# Designing a minibinder against FtsE

The target was the cell division ATP-binding protein FtsE from a Marinimicrobia bacterium.

Target sequence: MIECSKLTVNFGNGEGIRNITTQFYEGDFTLLLGPTGCGKSTLMRVMYMDILPSKGYISIRNWDSRKINKRQILKLRRGIGIIFQDFRLIDNLSVFENVALPLIMTGHSRKSIHERVSVILDEVGLLETWRQKAGSLSGGEKQRVAIARAIVKKPFLVLADEPTGNLDPEAANTVFELLKKINALGTSVIMATHNYPLIEDTDYRRIYMENGSLVDL

Starting minibinder: DDDDGFAEYFKDLLELLIEFIRFLKKQNGDDDDDDDFDGLFFLDEDDLKKAFKKFAKEEGVPPEEAKDLEQLAKFLVQNFGSLVDVIDELRKRR

This is the structural model for those sequences.
């Protein structure tokens, strides 16, 4: 699914990622591990072409960073769900409105939006709160709204960047279980985290980063 | 319909988004005859923030609406790569 070859991003301040050569496979749940500031978020930003490589390349299915144009980046991003540590919900919009955004922006009918959002909200345990403003939710609830928003468009890949970083342990476990369920249903998941107690009893593939590079462990 | 499950505030926010996109096209000087609808492709977060501050000041956007509009614009750029393409989709679906 994803191939990185000597993938390098230089920000001009000495930060970035260097010589990332690895693969991510269809249907896998992959843990991207390492200390804060090691390049995990940068690598994820390259995966949805928010940043283009300075050297080397990344390919994602049929999209190659060396050849991709602006229209193809739009098509790529429509297939990717992104979950952020800070949720990035629109605080004064309802749960329903936040989750509906990807469907509105891709021209789904109001009937289709209502049906699909209701199903997804039920799956994340938020159907009864659908009218509530996102800003009034707990952190665990906010992250479940963000996950619902990411998956409502049926992406082929979910990128989760520190999705439990602002959550208490119980909420973090609930969010992790939800991501595992999404993966078990066939969606590829890449989760960047440093929450080692949360993931220690799993057999998911682990990729370690330190100082902008992959490390052997 | 007058009660389609979306609050009036959300509809107002989408209209503000349309006005912001028009503002960006005007500031950029990009022609609109480009068949790629590309005016604002790959707008980075800092440039978006600067343009938004200018827009909100000039249009007198209330602080809470300005915050929500910024959050919406960032989400759309990160998920769709261009605000111009998003507005074209919105107009098709009306």
């Amino acid at each position: 699914m994803i191939e990185c070859s000597k993938l390098t991003v230089n920000f001009g301040n000495g930060e970035g990622i260097r010589n990332i050569t690895t693969q991510f496979y269809e249907g896998d749940f992959t843990l991207l591990l390492g200390p804060t500031g090691c390049g995990k978020s940068t690598l994820m930003r390259v995966m949805y072409m928010d940043i283009l490589p300075s050297k080397g390349y990344i390919s994602i299915r049929n999209w190659d960073s060396r050849k991709i144009n602006k229209r193809q980046i739009l098509k790529l991003r429509r297939g990717i769900g992104i979950i952020f540590q800070d949720f990035r919900l629109i605080d004064n919009l309802s749960v329903f409105e936040n989750v509906a955004l990807p469907l509105i922006m891709t021209g789904h009918s109001r009937k289709s939006i209502h049906e699909r959002v209701s199903v997804i909200l039920d799956e994340v345990g938020l159907l009864e709160t659908w009218r509530q403003k996102a800003g009034s939710l707990s952190g665990g609830e906010k992250q479940r709204v963000a996950i619902a928003r990411a998956i409502v468009k049926k992406p082929f890949l979910v990128l989760a960047d520190e999705p439990t970083g602002n959550l208490d342990p119980e909420a973090a476990n609930t969010v992790f279980e939800l991501l595992k369920k999404i993966n078990a249903l066939g969606t590829s998941v890449i989760m960047a985290t440093h929450n080692y107690p949360l993931i220690e009893d799993t057999d998911y593939r682990r990729i370690y980063m330190e100082n902008g590079s992959l490390v052997d462990l | 319909d007058d009660d389609d499950g979306f609050a009036e505030y959300f509809k107002d926010l989408l209209e503000l988004l349309i006005e912001f996109i028009r503002f960006l096209k005007k500031q950029n000087g990009d022609d609109d005859d480009d068949d790629d609808f590309d005016g604002l492709f790959f707008l980075d977060e800092d440039d978006l923030k600067k343009a938004f501050k200018k827009f909100a000041k000039e249009e007198g956007v209330p602080p809470e609406e300005a915050k929500d509009l910024e959050q919406l614009a960032k989400f759309l750029v990160q998920n769709f790569g261009s605000l111009v393409d998003v507005i074209d989709e919105l107009r098709k679906r009306r």

All structures and binding effects described here are computed estimates that only experiments could confirm.

## Helix 5 and the binder's loops

The first trial made the substitution L90→V in the binder's helix 5, where leucine rested against the target's M105. Carrying L90→V, the binder was predicted to attach about as firmly as the starting design. The shorter valine had no lasting contact with the target, but the binder's D85 now met M105 and its E89 met the target's I104. These neighbours may have made up for the loss. The starting sequence remained the best design so far.

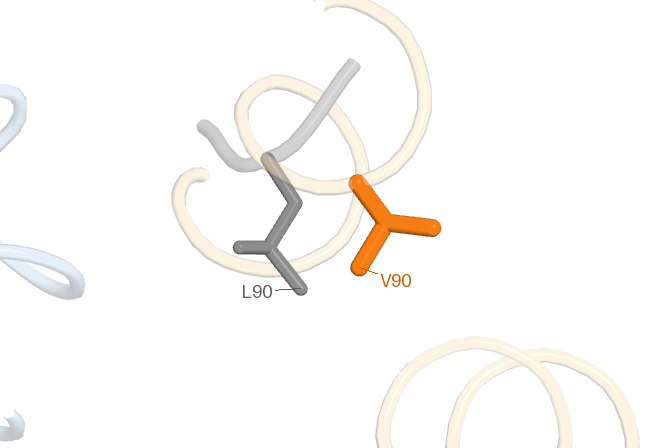
L90→V with the old binder overlaid on the new pose, the old side chain in gray and the new in orange; target residues, blue in these close-ups, are too distant to appear. Each close-up shows one of several predicted models, with close polar atoms joined by dashes; the text follows the consensus of the predictions, so the two can differ.

Next came D36→W, at a binder loop position with no regular contact with the target. The substitution was predicted to be neutral for affinity and was not kept. Tryptophan found no partner either, and a large hydrophobic ring has little to offer unless it has a surface to lie against.

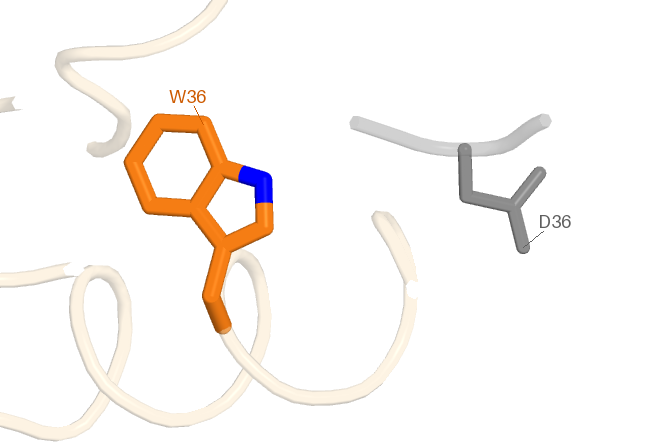
D36→W with the old binder overlaid on the new pose and no target residue near enough to draw.

F6→P replaced a phenylalanine in the binder's N-terminal loop that lay across the target's F96, E97, A100 and I104. Applied to this binder, it was predicted to be neutral for binding and was set aside. Proline only grazed E97, and the binder also lost the salt bridge from D4 to the target's R110 and the backbone hydrogen bond from A7 to E97. Small gains in helix 4, including a hydrogen bond from D68 to the backbone of the target's D91, do not clearly explain why so much could be given up.

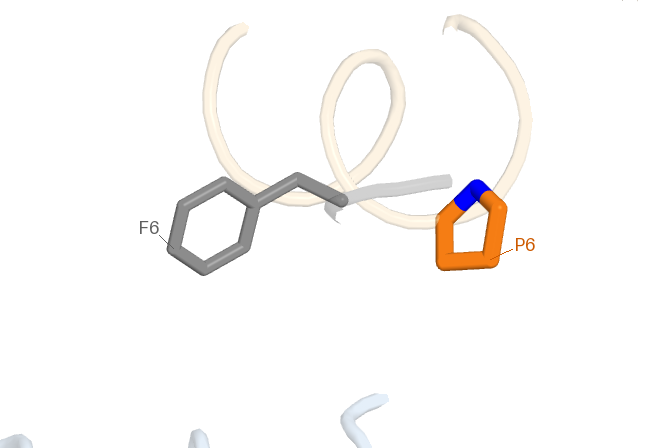
F6→P with the old binder overlaid on the new pose and no target residue in range.

## Helices 4 and 2

In the binder's helix 4, E64→Q removed the charge from a side chain that hydrogen-bonded to the target's N92. With E64→Q, the binder was expected to hold on with about equal firmness, so glutamate stayed. Glutamine leaned on N92 without the hydrogen bond, while the backbone of the binder's D4 gained one to the target's H114. The original bond was probably worth little, as is common for polar contacts that compete with water.

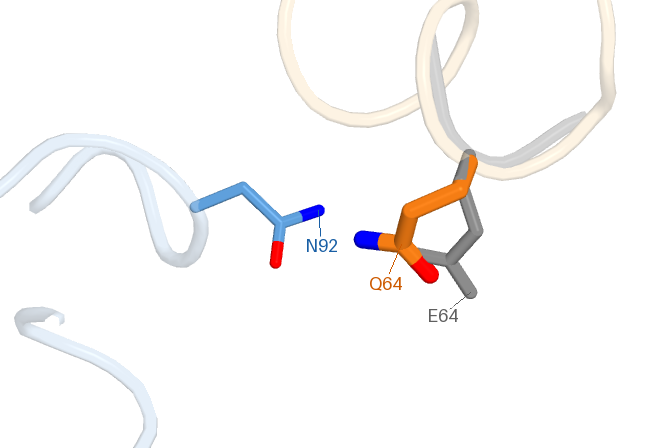
E64→Q beside the target's N92.

F41→E put a charge in the binder's helix 2, in place of a ring that had no consistent hold on the target. The substitution left predicted affinity essentially unchanged and was dropped. Glutamate did not engage the target either, which suggests that the interface did not rely on this position.

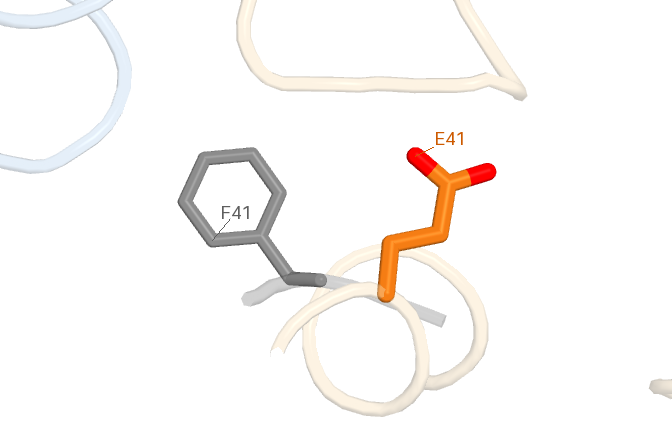
F41→E with the old binder overlaid on the new pose and no target residue close enough to show.

Back in helix 4, F75→P replaced a phenylalanine that sat against the target's L101, P102 and R149. This change was predicted to be severely detrimental to binding and was rejected. The variant could not be placed on the target with any confidence, so it had no contacts worth interpreting. Proline lacks the backbone NH that helical hydrogen bonding needs, and it probably distorted the helix that also presented the binder's D68, Q71, L72 and L76 to the target.

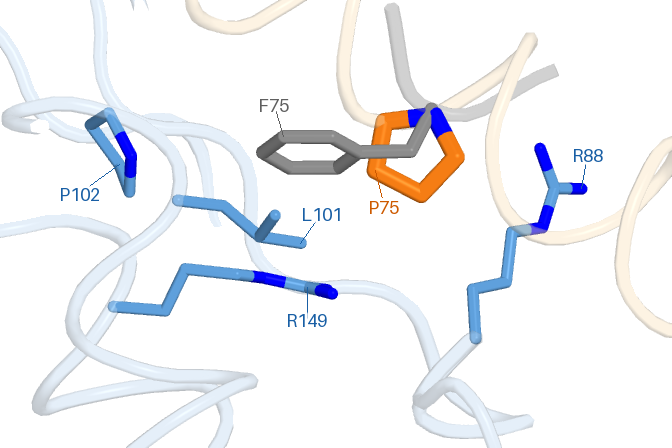
F75→P with the target's R88, L101, P102 and R149.

## The loop after helix 4

F80→M changed a binder loop residue that touched the target's R78 and M105. Carrying methionine there, the binder was predicted to attach just as firmly, and the substitution was not adopted. The new side chain kept M105 and traded R78 for P102. Nearby, the binder's L72 took over from Q71 against the target's I90. A flexible hydrophobic side chain seemed an adequate stand-in for the ring.

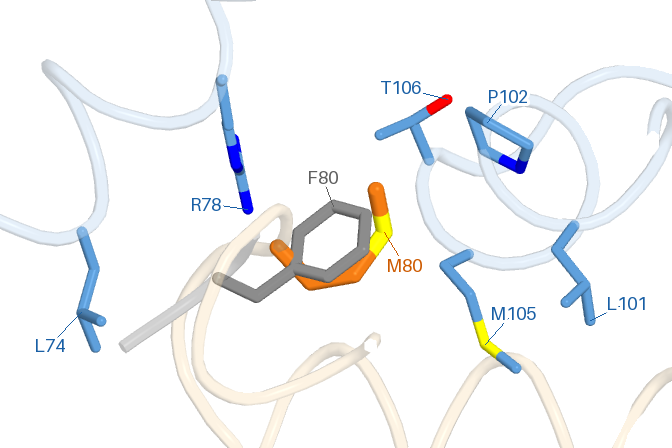
F80→M among the target's L74, R78, L101, P102, M105 and T106.

In the same loop, S82→D replaced a serine that only brushed the target's L74. The substitution was neutral for computed affinity, so serine stayed. Aspartate likewise just skimmed L74, a side chain that offers a charge nothing to pair with. Elsewhere, the backbone of the binder's R93 gained a hydrogen bond to the target's R110, while the binder's E64 and Q71 lost theirs to the target's N92 and D91, in what may have been an even exchange.

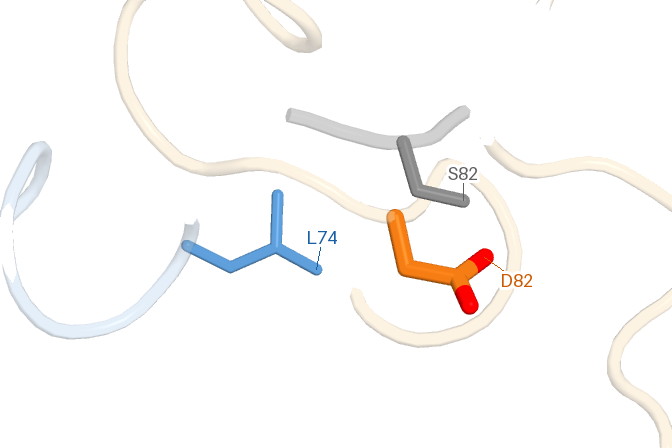
S82→D near the target's L74.

## Helix 2 and the target's L74

F41→M returned to the helix 2 phenylalanine that had no stable contact with the target. Applied to the starting design, it was predicted to be neutral for binding and was not kept. Methionine did reach the target's L74, and the backbone of the binder's D4 again bonded to the target's H114. The new hydrophobic contact was perhaps too peripheral to matter.

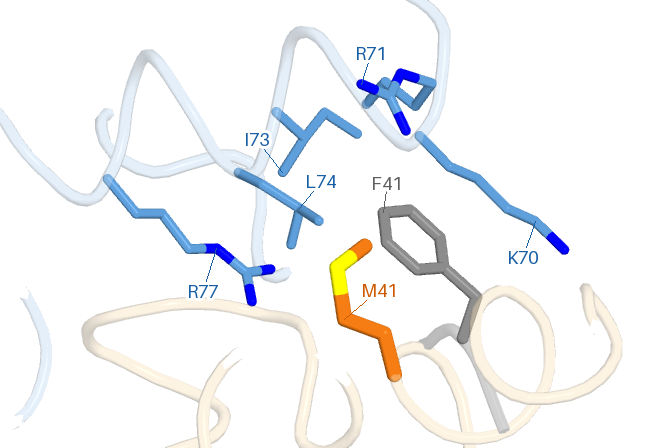
F41→M with the target's K70, R71, I73, L74 and R77.

F41→L tried a branched side chain in place of the same unengaged ring. With leucine, the binder was expected to attach about as firmly as before, leaving the best design so far unchanged. Both L41 and the binder's S82 settled against the target's L74. Since glutamate, methionine and leucine all fared like phenylalanine, covering L74 from this position appeared to earn little.

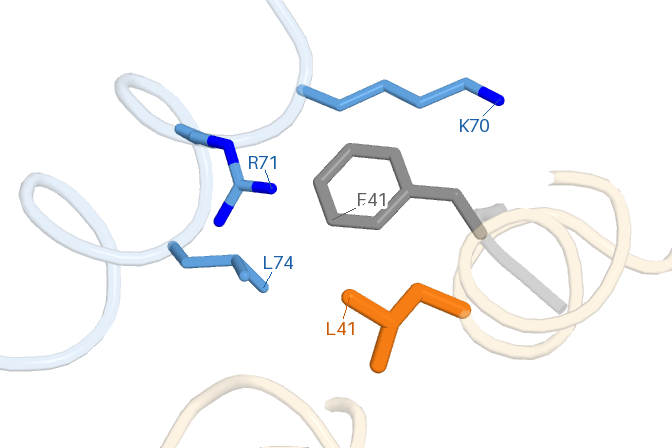
F41→L with the target's K70, R71 and L74.

## Charged residues near the binder's ends

E89→R reversed a charge in the binder's helix 5, where glutamate made only glancing contact with the target's R78 and M105. The substitution had no clear effect on predicted affinity and was set aside. Arginine was just as loosely engaged, now near the target's G107 and H108. Neither charge formed a salt bridge, which may be why the sign made no difference.

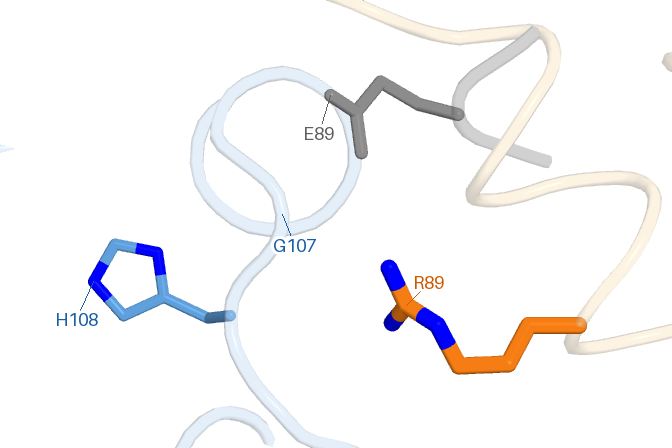
E89→R near the target's G107 and H108, with the old binder overlaid on the new pose.

D4→K reversed another charge, at a binder residue that lay against the target's R110 and formed a salt bridge with it. This too was predicted to be neutral for binding, and aspartate was retained. Lysine lost the bridge and came only lightly against the target's H114. An exposed ion pair on a probably mobile tail may contribute little.

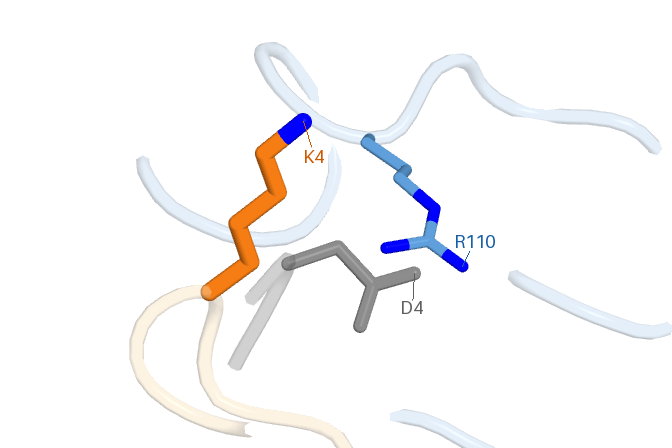
D4→K with the target's R110.

## Around the target's L101, I104 and R110

F75→Q placed a polar side chain in the binder's helix 4, where the ring met the target's L101, P102 and R149. Carrying F75→Q, the binder was predicted to attach more firmly, and this became the best design so far. The pose shifted, with glutamine keeping L101 and R149 and exchanging P102 for M105. The binder's L72 gained the target's I90 and M105, and its D38 formed a salt bridge with the target's R71. In return, the binder's F80 left M105 and its Q71 lost a hydrogen bond to the backbone of the target's D91.

Unlike proline, glutamine is comfortable in a helix, and it is slimmer than phenylalanine. It may have let the intact helix settle into a better fit, with its methylene groups against hydrophobic residues and its polar tip tolerated near the target's arginine.

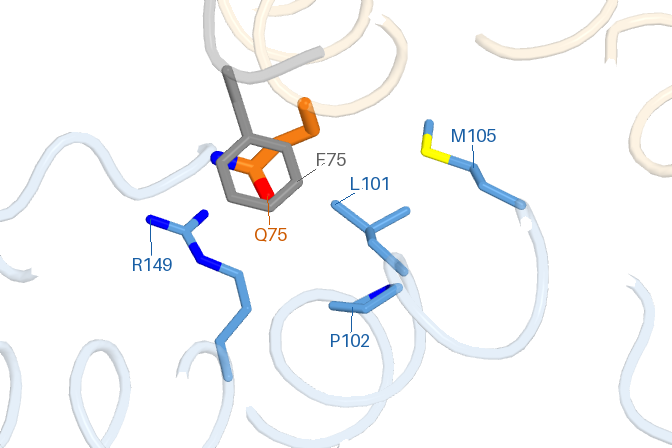
F75→Q with the target's L101, P102, M105 and R149.

On this new background, G5→L added a side chain to the binder's N-terminal loop, where glycine passed lightly by the target's S94, F96, E97, H114 and W130. The substitution reduced predicted affinity and was rejected. Leucine pressed against H114, but the pose moved. The binder's Q75 lost the target's M105, its F80 lost the target's L74, and the salt bridge to the target's R110 passed from D4 to D3. Glycine's small size or backbone freedom probably let the loop lie close without disturbing the rest of the interface.

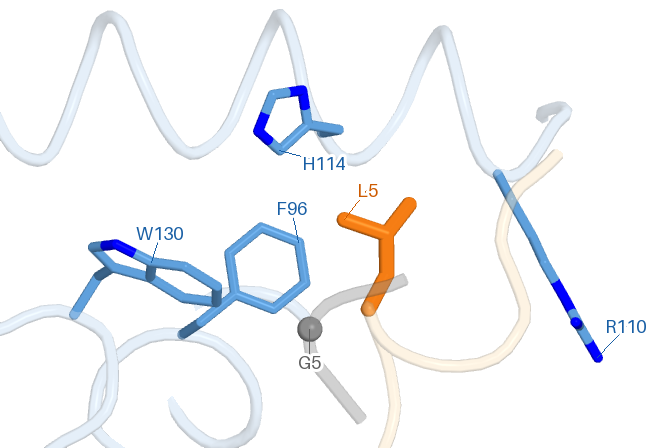
G5→L with the target's F96, R110, H114 and W130.

E89→F revisited the binder's helix 5, whose glutamate now rested on the target's I104. Applied to the best design so far, it was predicted to be beneficial for binding and was carried forward alongside F75→Q. Phenylalanine lay against the target's I104, R110 and I113, and its backbone hydrogen-bonded to R110. The binder's D85 and V86 also gained contacts with the target's T106 and M105, respectively.

Two isoleucines and the aliphatic stem of an arginine plausibly suit an aromatic ring better than a charge. That fits the earlier neutral prediction for arginine at this position, although it was tried before the pose shifted.

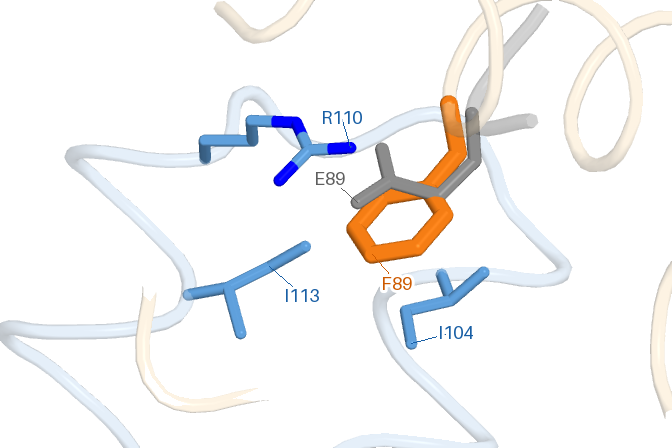
E89→F with the target's I104, R110 and I113.

## The binder's loops

F80→D changed the binder loop residue that by now lay along the target's L74, K75 and R78, with a backbone hydrogen bond to R78. With aspartate there, the binder was predicted to attach far less firmly, and the substitution was discarded. No reliable bound arrangement emerged. An acid might seem a good match for lysine and arginine, but the ring was probably using their long hydrocarbon stems, together with L74, as a hydrophobic surface. Methionine, tolerated in the starting design, can make that kind of contact, whereas a short, charged aspartate is poorly equipped for it.

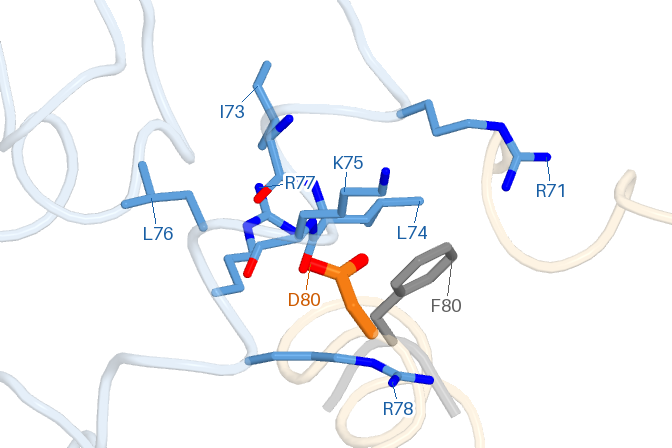
F80→D overlaid on the earlier design's pose, with the target's R71, I73, L74, K75, L76, R77 and R78.

D2→L altered the tip of the binder's N-terminal loop, where aspartate had no persistent contact with the target. The substitution was predicted to be neutral for affinity and was not kept. Leucine also stayed clear of the target, so its hydrophobicity presumably went unused.

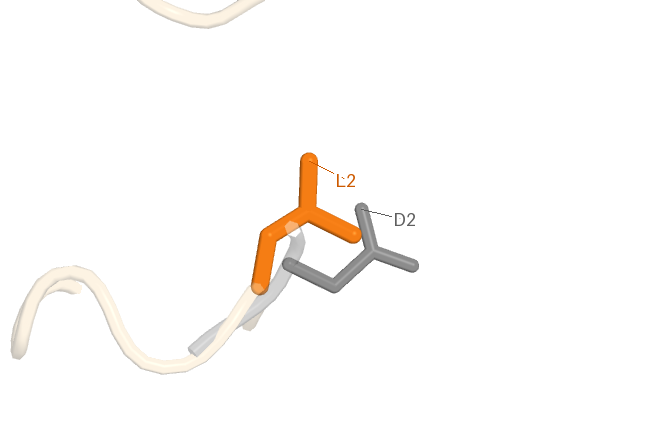
D2→L with no target residue near enough to draw.

## What FtsE wants from a binder

The best design overall carried F75→Q and E89→F. It had a confidently modelled interface and was predicted to bind far better than the starting design.

Final sequence: DDDDGFAEYFKDLLELLIEFIRFLKKQNGDDDDDDDFDGLFFLDEDDLKKAFKKFAKEEGVPPEEAKDLEQLAKQLVQNFGSLVDVIDFLRKRR

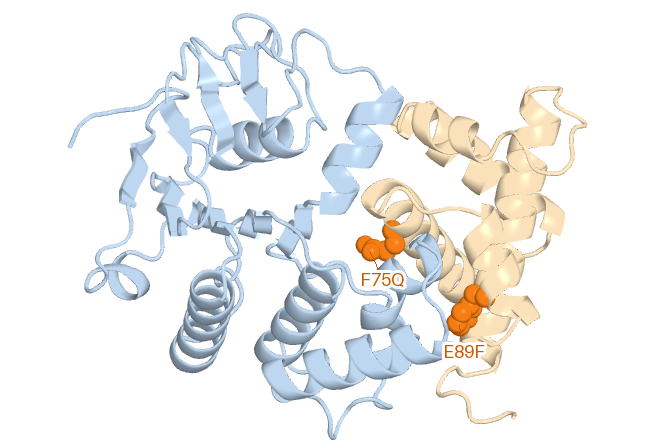
The whole final complex, with the target in pale blue, the binder in pale orange and the side chains that differ from the start as orange spheres.

The predictions favor a binder that covers the target's hydrophobic surface around I90, L93, L101, I104 and M105. The binder's F10, L72, L76 and V86 did much of that, with Y9 and D68 meeting the target's N92, although none of these positions was varied.

The clearest preferences were at binder positions 75, 80 and 89. Position 75 favored helix-compatible glutamine over phenylalanine against the target's L101, M105 and R149. Position 80 appeared to need a sizeable hydrophobic side chain, which in the final pose lay along the target's L74, K75 and R78. Position 89 favored an aromatic ring against the target's I104, R110 and I113.

The predictions argue against proline in the middle of the binder's helix 4, a short acid at position 80 and a bulky replacement for G5. They offered no reward for the charge reversals tried, or for hydrophobic residues at positions that did not reach the target.